Side-chain changes in a minibinder against PTS transporter subunit EIIB

The surface that the binder covers on PTS transporter subunit EIIB, from Bacillota, consists of several strands and a cysteine-containing loop, with basic side chains lying beside a hydrophobic patch. The starting design, an 82-residue minibinder, meets it mainly through its first and fourth helices. All structures are computed, and every verdict on binding is a prediction drawn from scoring a modelled interface, with nothing measured.

The target sequence, which may be one domain of the protein: MTNQVLASTILEKVGGKENVKSVTHCMTRLRFSLIEIEKANQDELKAMNEIMGVVYKGGQFQLIIGPQVTNLYDEVMQLLPNQDKLQEEHCKIKE

The starting design: GGANFSPLEIFLIFDTIDDVIYDVIQDKKLKYLKRKNKKLIKYIAKKVKKKYPKISKKRLRKMIKKAIAVDKKNNPYLPFEQ

Here is the predicted structure of the unmutated complex.
Amino acid sequence: MTNQVLASTILEKVGGKENVKSVTHCMTRLRFSLIEIEKANQDELKAMNEIMGVVYKGGQFQLIIGPQVTNLYDEVMQLLPNQDKLQEEHCKIKE
Amino acid sequence: GGANFSPLEIFLIFDTIDDVIYDVIQDKKLKYLKRKNKKLIKYIAKKVKKKYPKISKKRLRKMIKKAIAVDKKNNPYLPFEQ
Repeated sequence: MTNQVLASTILEKVGGKENVKSVTHCMTRLRFSLIEIEKANQDELKAMNEIMGVVYKGGQFQLIIGPQVTNLYDEVMQLLPNQDKLQEEHCKIKE
Repeated sequence: GGANFSPLEIFLIFDTIDDVIYDVIQDKKLKYLKRKNKKLIKYIAKKVKKKYPKISKKRLRKMIKKAIAVDKKNNPYLPFEQ
């Protein structure tokens, strides 16, 4: 499946784009800050072949992706109405 | 020489490094390492080498420096406060 379809699927399974406060990434993982962790379907995410693991710790919901994580992050950011890193700076200017 | 690692093993080592970096950022007892890069790298290397004892210290430290740089670039709210 494409990274665009994968990003859309991930957003649905973390409780929808409205449930996402922010997203970042490291070398291997997508890192979500979620409004309601209970809306994330961890079992369905763990079952996806494209996801190597699911970790919730330190209040952060993390998906272990692999070397394509940066490309997937870019697709996720395109689907979010507020890109938290860039939107935060942009909203500050507007406010 | 040294151990050969598959692409999957290299990924898993990087993932272990990323996990330990996150633990350091989140743990109050370990926050002092944020300002002491050499001690931080040593701490991460010690934790990772327990899981992957065949990797040389020199190779592992290079990987850790890369992972810290990537994490710092992409997580301005997480890494390494003064």

Trial 1 makes the change Y22H in the binder's first helix. Tyr22 rests against target Lys57 and Gln60 and hydrogen-bonds to the backbone of target Lys57 and Gly58. The variant is far inferior by the score to the starting design, the running best at this point. No reliable binding arrangement emerges. Histidine is shorter than tyrosine and probably cannot both cover these side chains and reach the backbone.

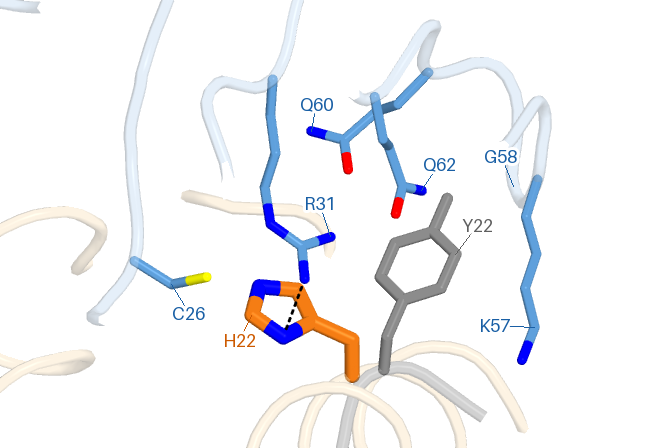
Y22H near target Lys57, Gly58 and Gln60, with the old side chain in gray, the new one in orange and target residues in blue. Only one of the repeated predictions is pictured each time, with dashes for its possible hydrogen bonds; the description keeps to bonds found in a majority of the models.

Trial 2 combines F11L+Y22R+K73E. Binder Phe11 lies on a patch formed by target Thr28, Met52, Ile64, Gly66 and Pro67. Tyr22 has the contacts just described, and Lys73, in the fourth helix, has no lasting ones. The combination is predicted to diminish binding sharply, and the model cannot place the binder with confidence. Two aromatic rings are lost, and Arg22 would bring positive charge close to target Lys57, but the three effects cannot be separated.

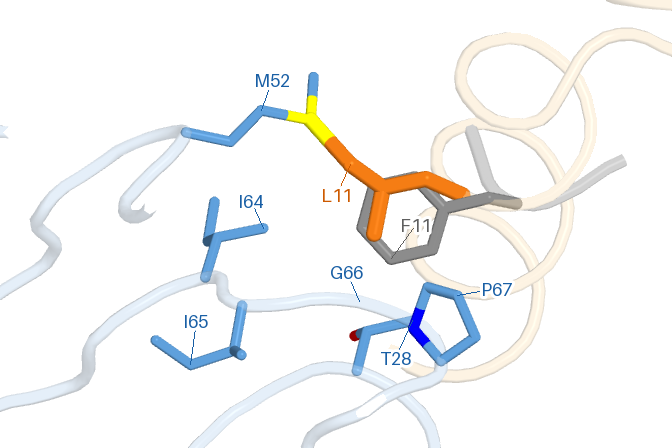
F11L with target Thr28, Met52, Ile64, Ile65, Gly66 and Pro67.

In trial 3, L8N+D19L+K66R alters both contacting helices. Binder Leu8 grazes target Met52, Asp19 forms salt bridges with target Arg29 and Lys57, and Lys66 leans on target Met27. The modelled interface deteriorates severely, leaving no dependable complex. Replacing an acid between two positive charges with leucine is a plausible cause, although the other changes may contribute.

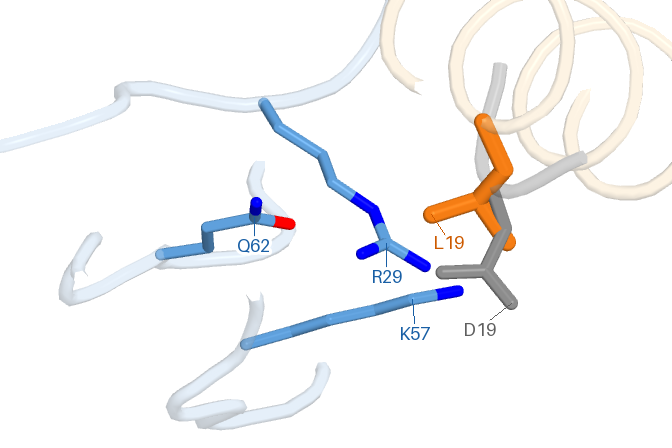
D19L with target Arg29, Lys57 and Gln62.

Trial 4 tests N75R in the loop after the binder's fourth helix. Asn75 sits against target Thr24 and hydrogen-bonds to it and to the backbone of target His25. By the score, the variant is inferior. Arg75 keeps no persistent contact with the target, which suggests that a long, charged side chain cannot replace the short amide along this strand.

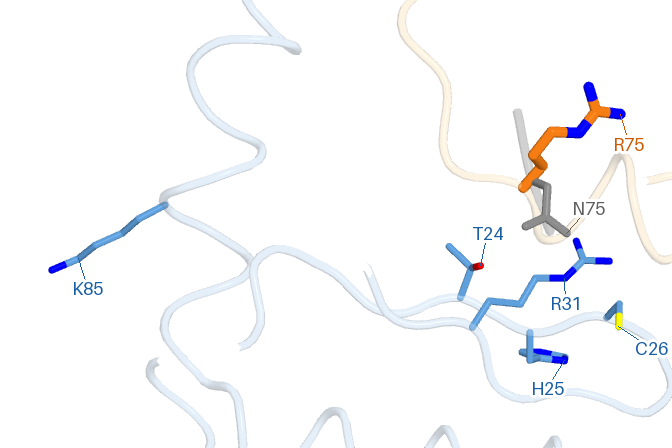
N75R with target Thr24, His25, Cys26 and Arg31.

Trial 5, N75Q, lengthens the side chain that bonds to target Thr24 and His25 by one methylene group while keeping its amide. This change is predicted to diminish binding. Gln75 only brushes Thr24, both hydrogen bonds disappear, and the binder shifts on the target. The reach of the amide appears to matter as much as its chemistry.

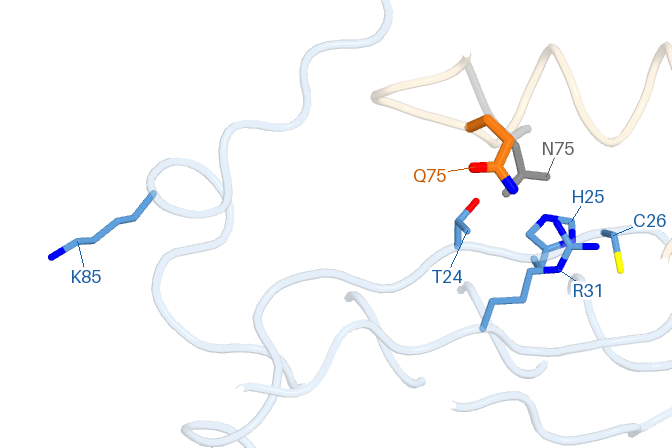
N75Q with target Thr24, His25, Cys26 and Arg31.

Trial 6 introduces D18L+V70Y+D71F. Binder Asp18 lies against target Cys26 and hydrogen-bonds to the backbone of Met27 and Thr28 and to the Thr28 side chain. Binder Val70 touches target Cys26 and Met27, and Asp71 pairs with target Arg31. The result is far inferior by the score, with no trustworthy placement of the binder. Leucine and phenylalanine cannot supply the polar bonds of the two acids, and tyrosine adds bulk beside the loop, so there are several possible causes.

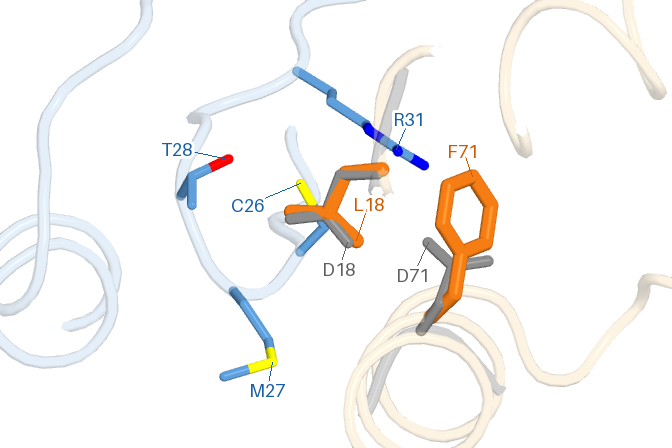
D18L and D71F, with the variant laid onto the earlier design's pose, beside target Cys26, Met27, Thr28 and Arg31.

Trial 7 makes D15N in the first helix. Binder Asp15 contacts target Thr28 and Ile64, hydrogen-bonds to Thr28 and forms a salt bridge with target Arg29. The modelled interface improves, and the variant becomes the running best. Asn15 keeps the Thr28 and Ile64 contacts and trades the salt bridge for a hydrogen bond to Arg29. A neutral amide may be easier to bury beside Ile64, and it may ease repulsion from binder Asp18 and Asp19, the latter of which already pairs with Arg29.

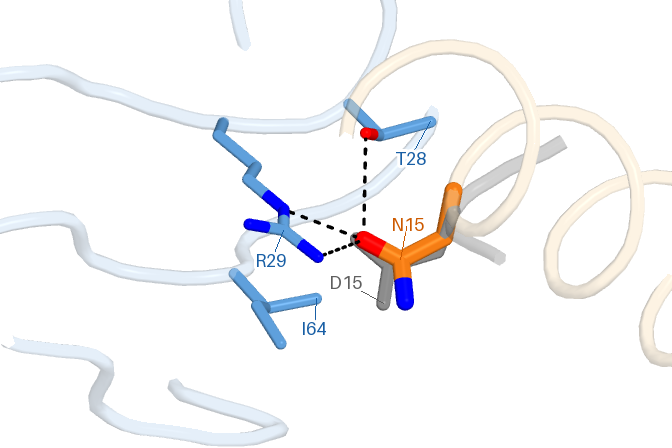
D15N with target Thr28, Arg29 and Ile64.

Trial 8 applies K57E to the binder's own Lys57, a fourth-helix residue with no regular target contact. Predicted binding is essentially unchanged, and the change is not kept. Glu57 also stays clear of the target, which probably explains why reversing the charge matters so little.

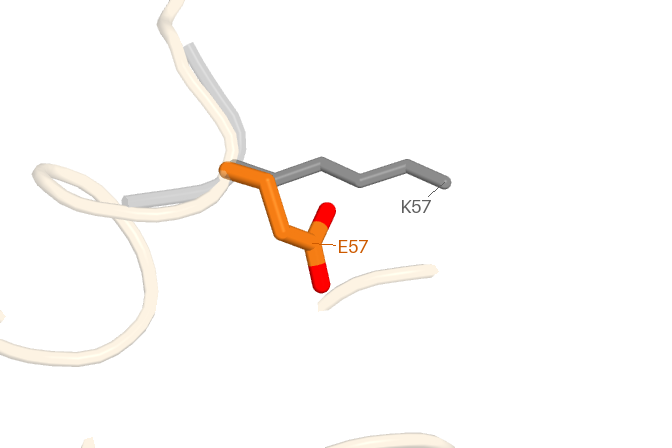
K57E, with no target residue close enough to be drawn.

Trial 9, I44V, removes a methyl group from a residue in the binder's third helix that lies away from the interface. The variant is about level by the score, so the running best stands. Val44 likewise makes no lasting target contact, and the binder seems to tolerate the smaller side chain.

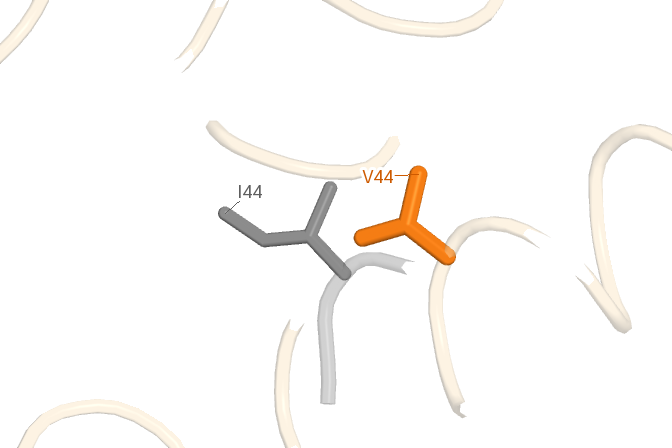
I44V, with no target residue near enough to be shown.

Trial 10 places F11L+D19H+D23W along the first helix. In the running best, Phe11 covers target Thr28, Met52, Ile64, Ile65 and Gly66. Binder Asp19 pairs with target Arg29 and Lys57, and Asp23 also pairs with that lysine. The modelled interface deteriorates greatly. Leu11 reaches only Met52, Gly66 and Pro67, His19 scarcely meets Arg29, and Trp23 lies against Lys57 with no charge to offer it. Binder Asp71 gains a contact with target Cys26. The lost salt bridges and the poorer cover of the hydrophobic patch could both be responsible.

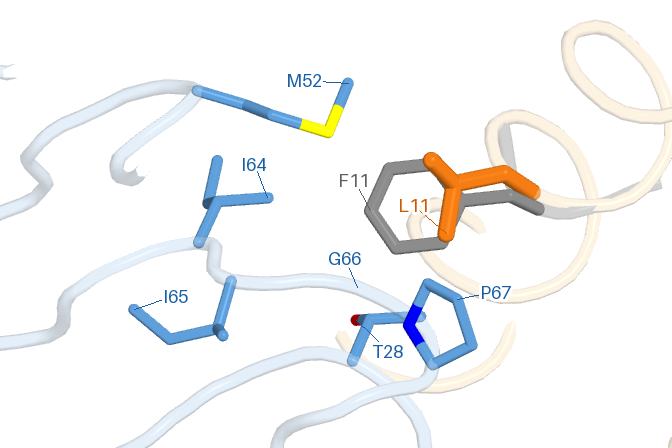
F11L beside target Thr28, Met52, Ile64, Ile65, Gly66 and Pro67.

Trial 11 makes D18Y alone, replacing the acid that rests on target Cys26 and bonds to Met27 and Thr28. A large drop in binding is predicted, and the model finds no convincing complex. Backbone NH groups in a loop can cradle a small carboxylate, and a tyrosine ring probably neither fits this space nor satisfies those groups.

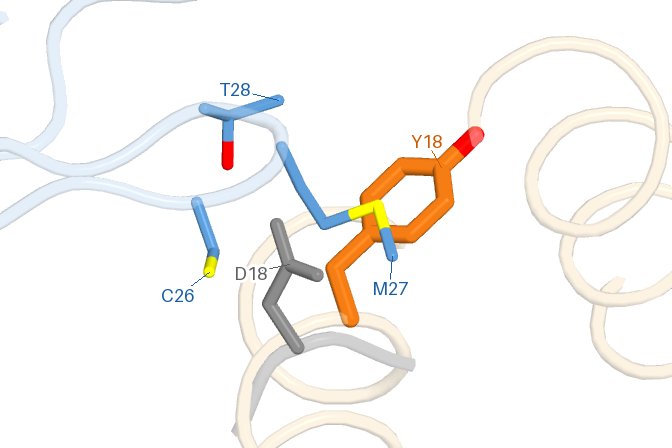
D18Y with target Cys26, Met27 and Thr28.

Trial 12 combines K66S+V70T+L78F. Binder Lys66 and Val70 both lie against target Met27, Val70 also meets target Cys26, and Leu78, in a loop, has no consistent partner. The variant is inferior by the score. Ser66 keeps only a faint contact with Met27, Thr70 retains both of valine's contacts, and Phe78 does not engage the target. Binder Asn75 also loses its bond to the backbone of target His25. That loss, or the thinner and more polar cover around Met27, may account for the decline.

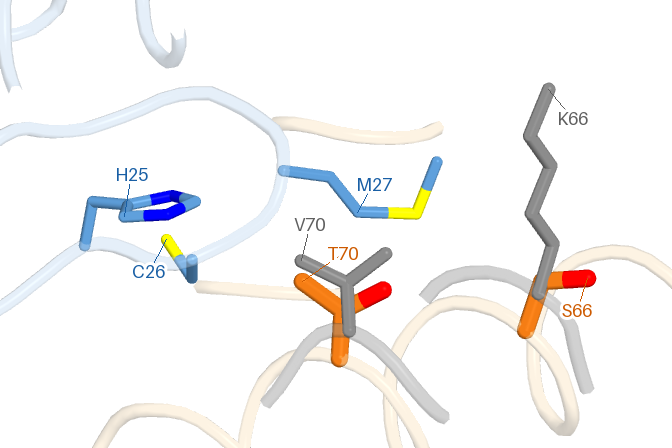
V70T and K66S with target His25, Cys26 and Met27.

Trial 13 introduces F14Y+K34L+A67S. Binder Phe14 and Ala67 touch target Met27 from the first and fourth helices, while Lys34, in the second helix, has no stable target contact. The combination is predicted to boost binding substantially and becomes the running best, with Asn15 carried forward. Tyr14 still lies on Met27, Ser67 just skims it, and Leu34 stays off the target. Elsewhere, the backbone of binder Asn15 bonds to target Arg29, Tyr22 reaches target Gln62, and Gln26 meets target Gly58. Asn15 gives up target Thr28, and Phe11 gives up target Ile65. The first helix may be seated slightly differently, but contacts at the changed positions do not explain the gain, and no single change can be credited.

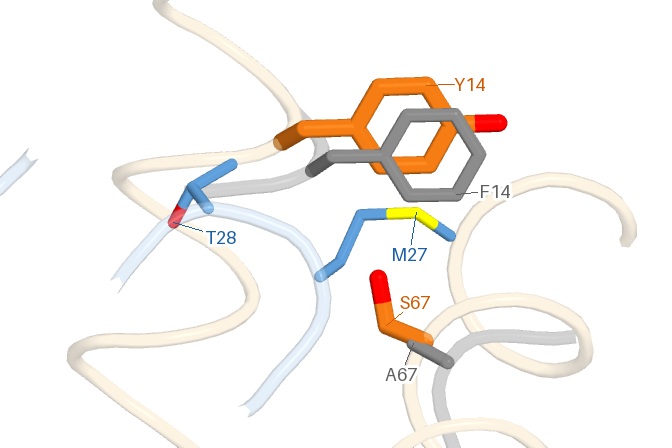
F14Y and A67S with target Met27 and Thr28.

In trial 14, D18E+D19E+I21K lengthens two acids and adds a lysine. Binder Asp18 bonds to target Met27 and Thr28, Asp19 bridges target Arg29 and Lys57, and Ile21 is in marginal contact with target Arg31. By the score, the variant is far inferior, and its position on the target is uncertain. Keeping both acidic groups is not sufficient here. The glutamates may overshoot their partners, or Lys21 may be repelled by Arg31.

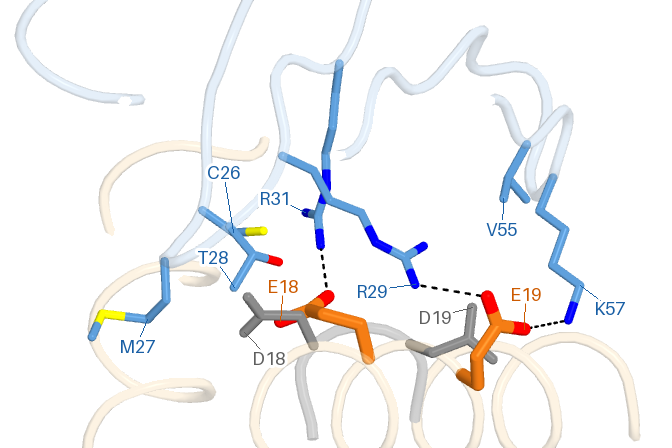
D18E and D19E with target Cys26, Met27, Thr28, Arg29 and Lys57.

Trial 15 applies N75Q to the present running best, in which Asn75 still bonds to target Thr24 and the His25 backbone. The modelled interface deteriorates. Gln75 rests on Thr24 but forms neither hydrogen bond. Binder Asp71 loses its salt bridge to target Arg31, and Tyr22 exchanges target Gln62 for Arg31, while Phe11 and Asn15 regain contact with target Ile65 and Thr28, respectively. The same outcome in two backgrounds supports the idea that this site suits the shorter amide.

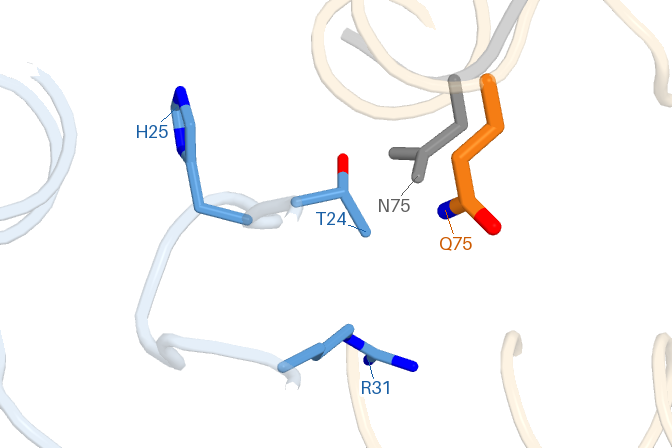
N75Q with target Thr24, His25 and Arg31.

Trial 16 tests D18G+V70Y+N75T. Binder Asp18 and Val70 both contact the target's Cys26 loop, and Asn75 bonds to the Thr24 and His25 strand leading into it. These changes are predicted to diminish binding greatly. Gly18 has only a glancing contact with target Arg31, and Thr75 has no regular partner. Tyr70 keeps Cys26 and Met27 and adds hydrogen bonds to target His25 and Thr70. The three contacts gained in trial 13 disappear, and those lost there return. The tyrosine's new bonds probably cannot offset the ones removed at positions 18 and 75, though its own effect is not isolated.

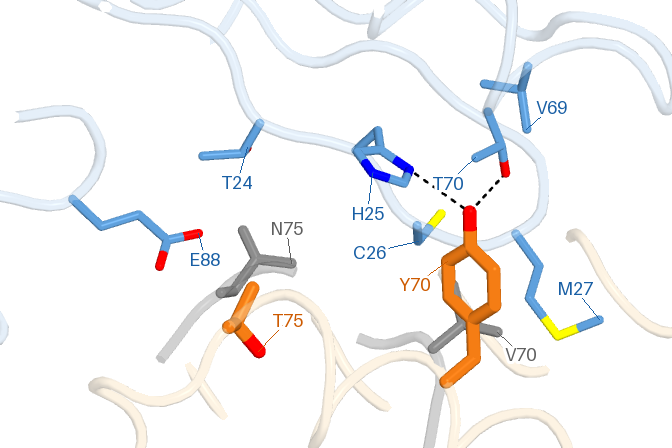
V70Y and N75T with target Thr24, His25, Cys26, Met27 and Thr70.

Trial 17, N15D, restores the starting residue where binder Asn15 touches target Ile64 and bonds to target Arg29 through both side chain and backbone. The variant is inferior by the score. Asp15 recovers the Arg29 salt bridge and the Thr28 contacts, and Phe11 again meets target Ile65, but binder Tyr22 and Gln26 lose target Gln62 and Gly58. Together with trial 7, this suggests that a neutral amide suits the position better than a charge, even beside an arginine.

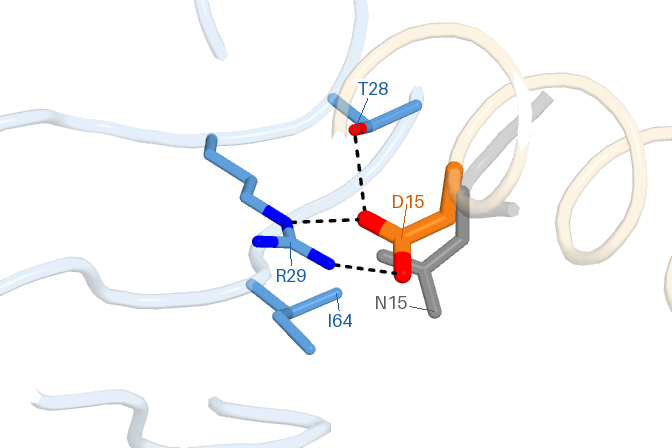
N15D with target Thr28, Arg29 and Ile64.

The best design overall is that of trial 13, which carries F14Y+D15N+K34L+A67S. It is far superior by the score to the starting design, and its interface is predicted with confidence. At the edge of that interface, binder Asn74 bonds to target Thr24 and His25, and Tyr77 rests on target His90 and Ile93.

The final sequence: GGANFSPLEIFLIYNTIDDVIYDVIQDKKLKYLLRKNKKLIKYIAKKVKKKYPKISKKRLRKMIKKSIAVDKKNNPYLPFEQ

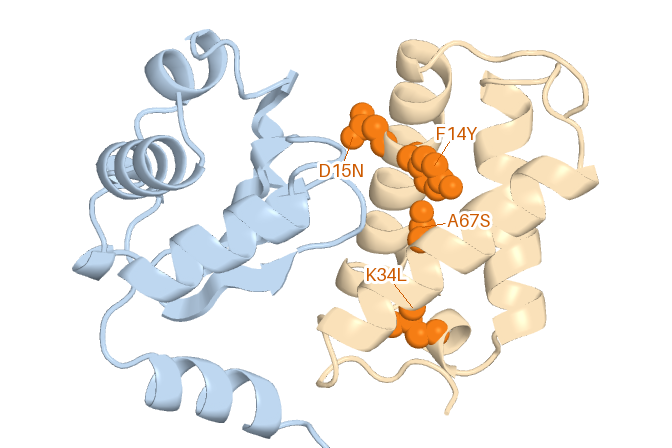
The whole final complex, with the target in pale blue, the binder in pale orange and side chains that differ from the start as orange spheres.

The predictions favor a binder that meets this target with polar side chains of closely matched length. Single changes give the firmest support to Tyr22 against target Lys57, Gly58 and Gln60, Asp18 at the target's Cys26 to Thr28 loop, Asn75 along target Thr24 and His25, and a neutral Asn15 between target Arg29 and Ile64. Evidence from combined changes is less direct, but it is consistent with keeping Phe11 on the target's Met52 and Ile64 patch, Val70 on target Cys26 and Met27, and aspartates at 19, 23 and 71 facing target Arg29, Lys57 and Arg31. Tyr14, Leu34 and Ser67 are favored as a set. The predictions argue against histidine at binder position 22, bulk at 18, a longer side chain at 75 and a negative charge at 15, and more tentatively against removing the acids that face the target's basic residues. The changes tried at binder positions 44 and 57, away from the interface, make little predicted difference.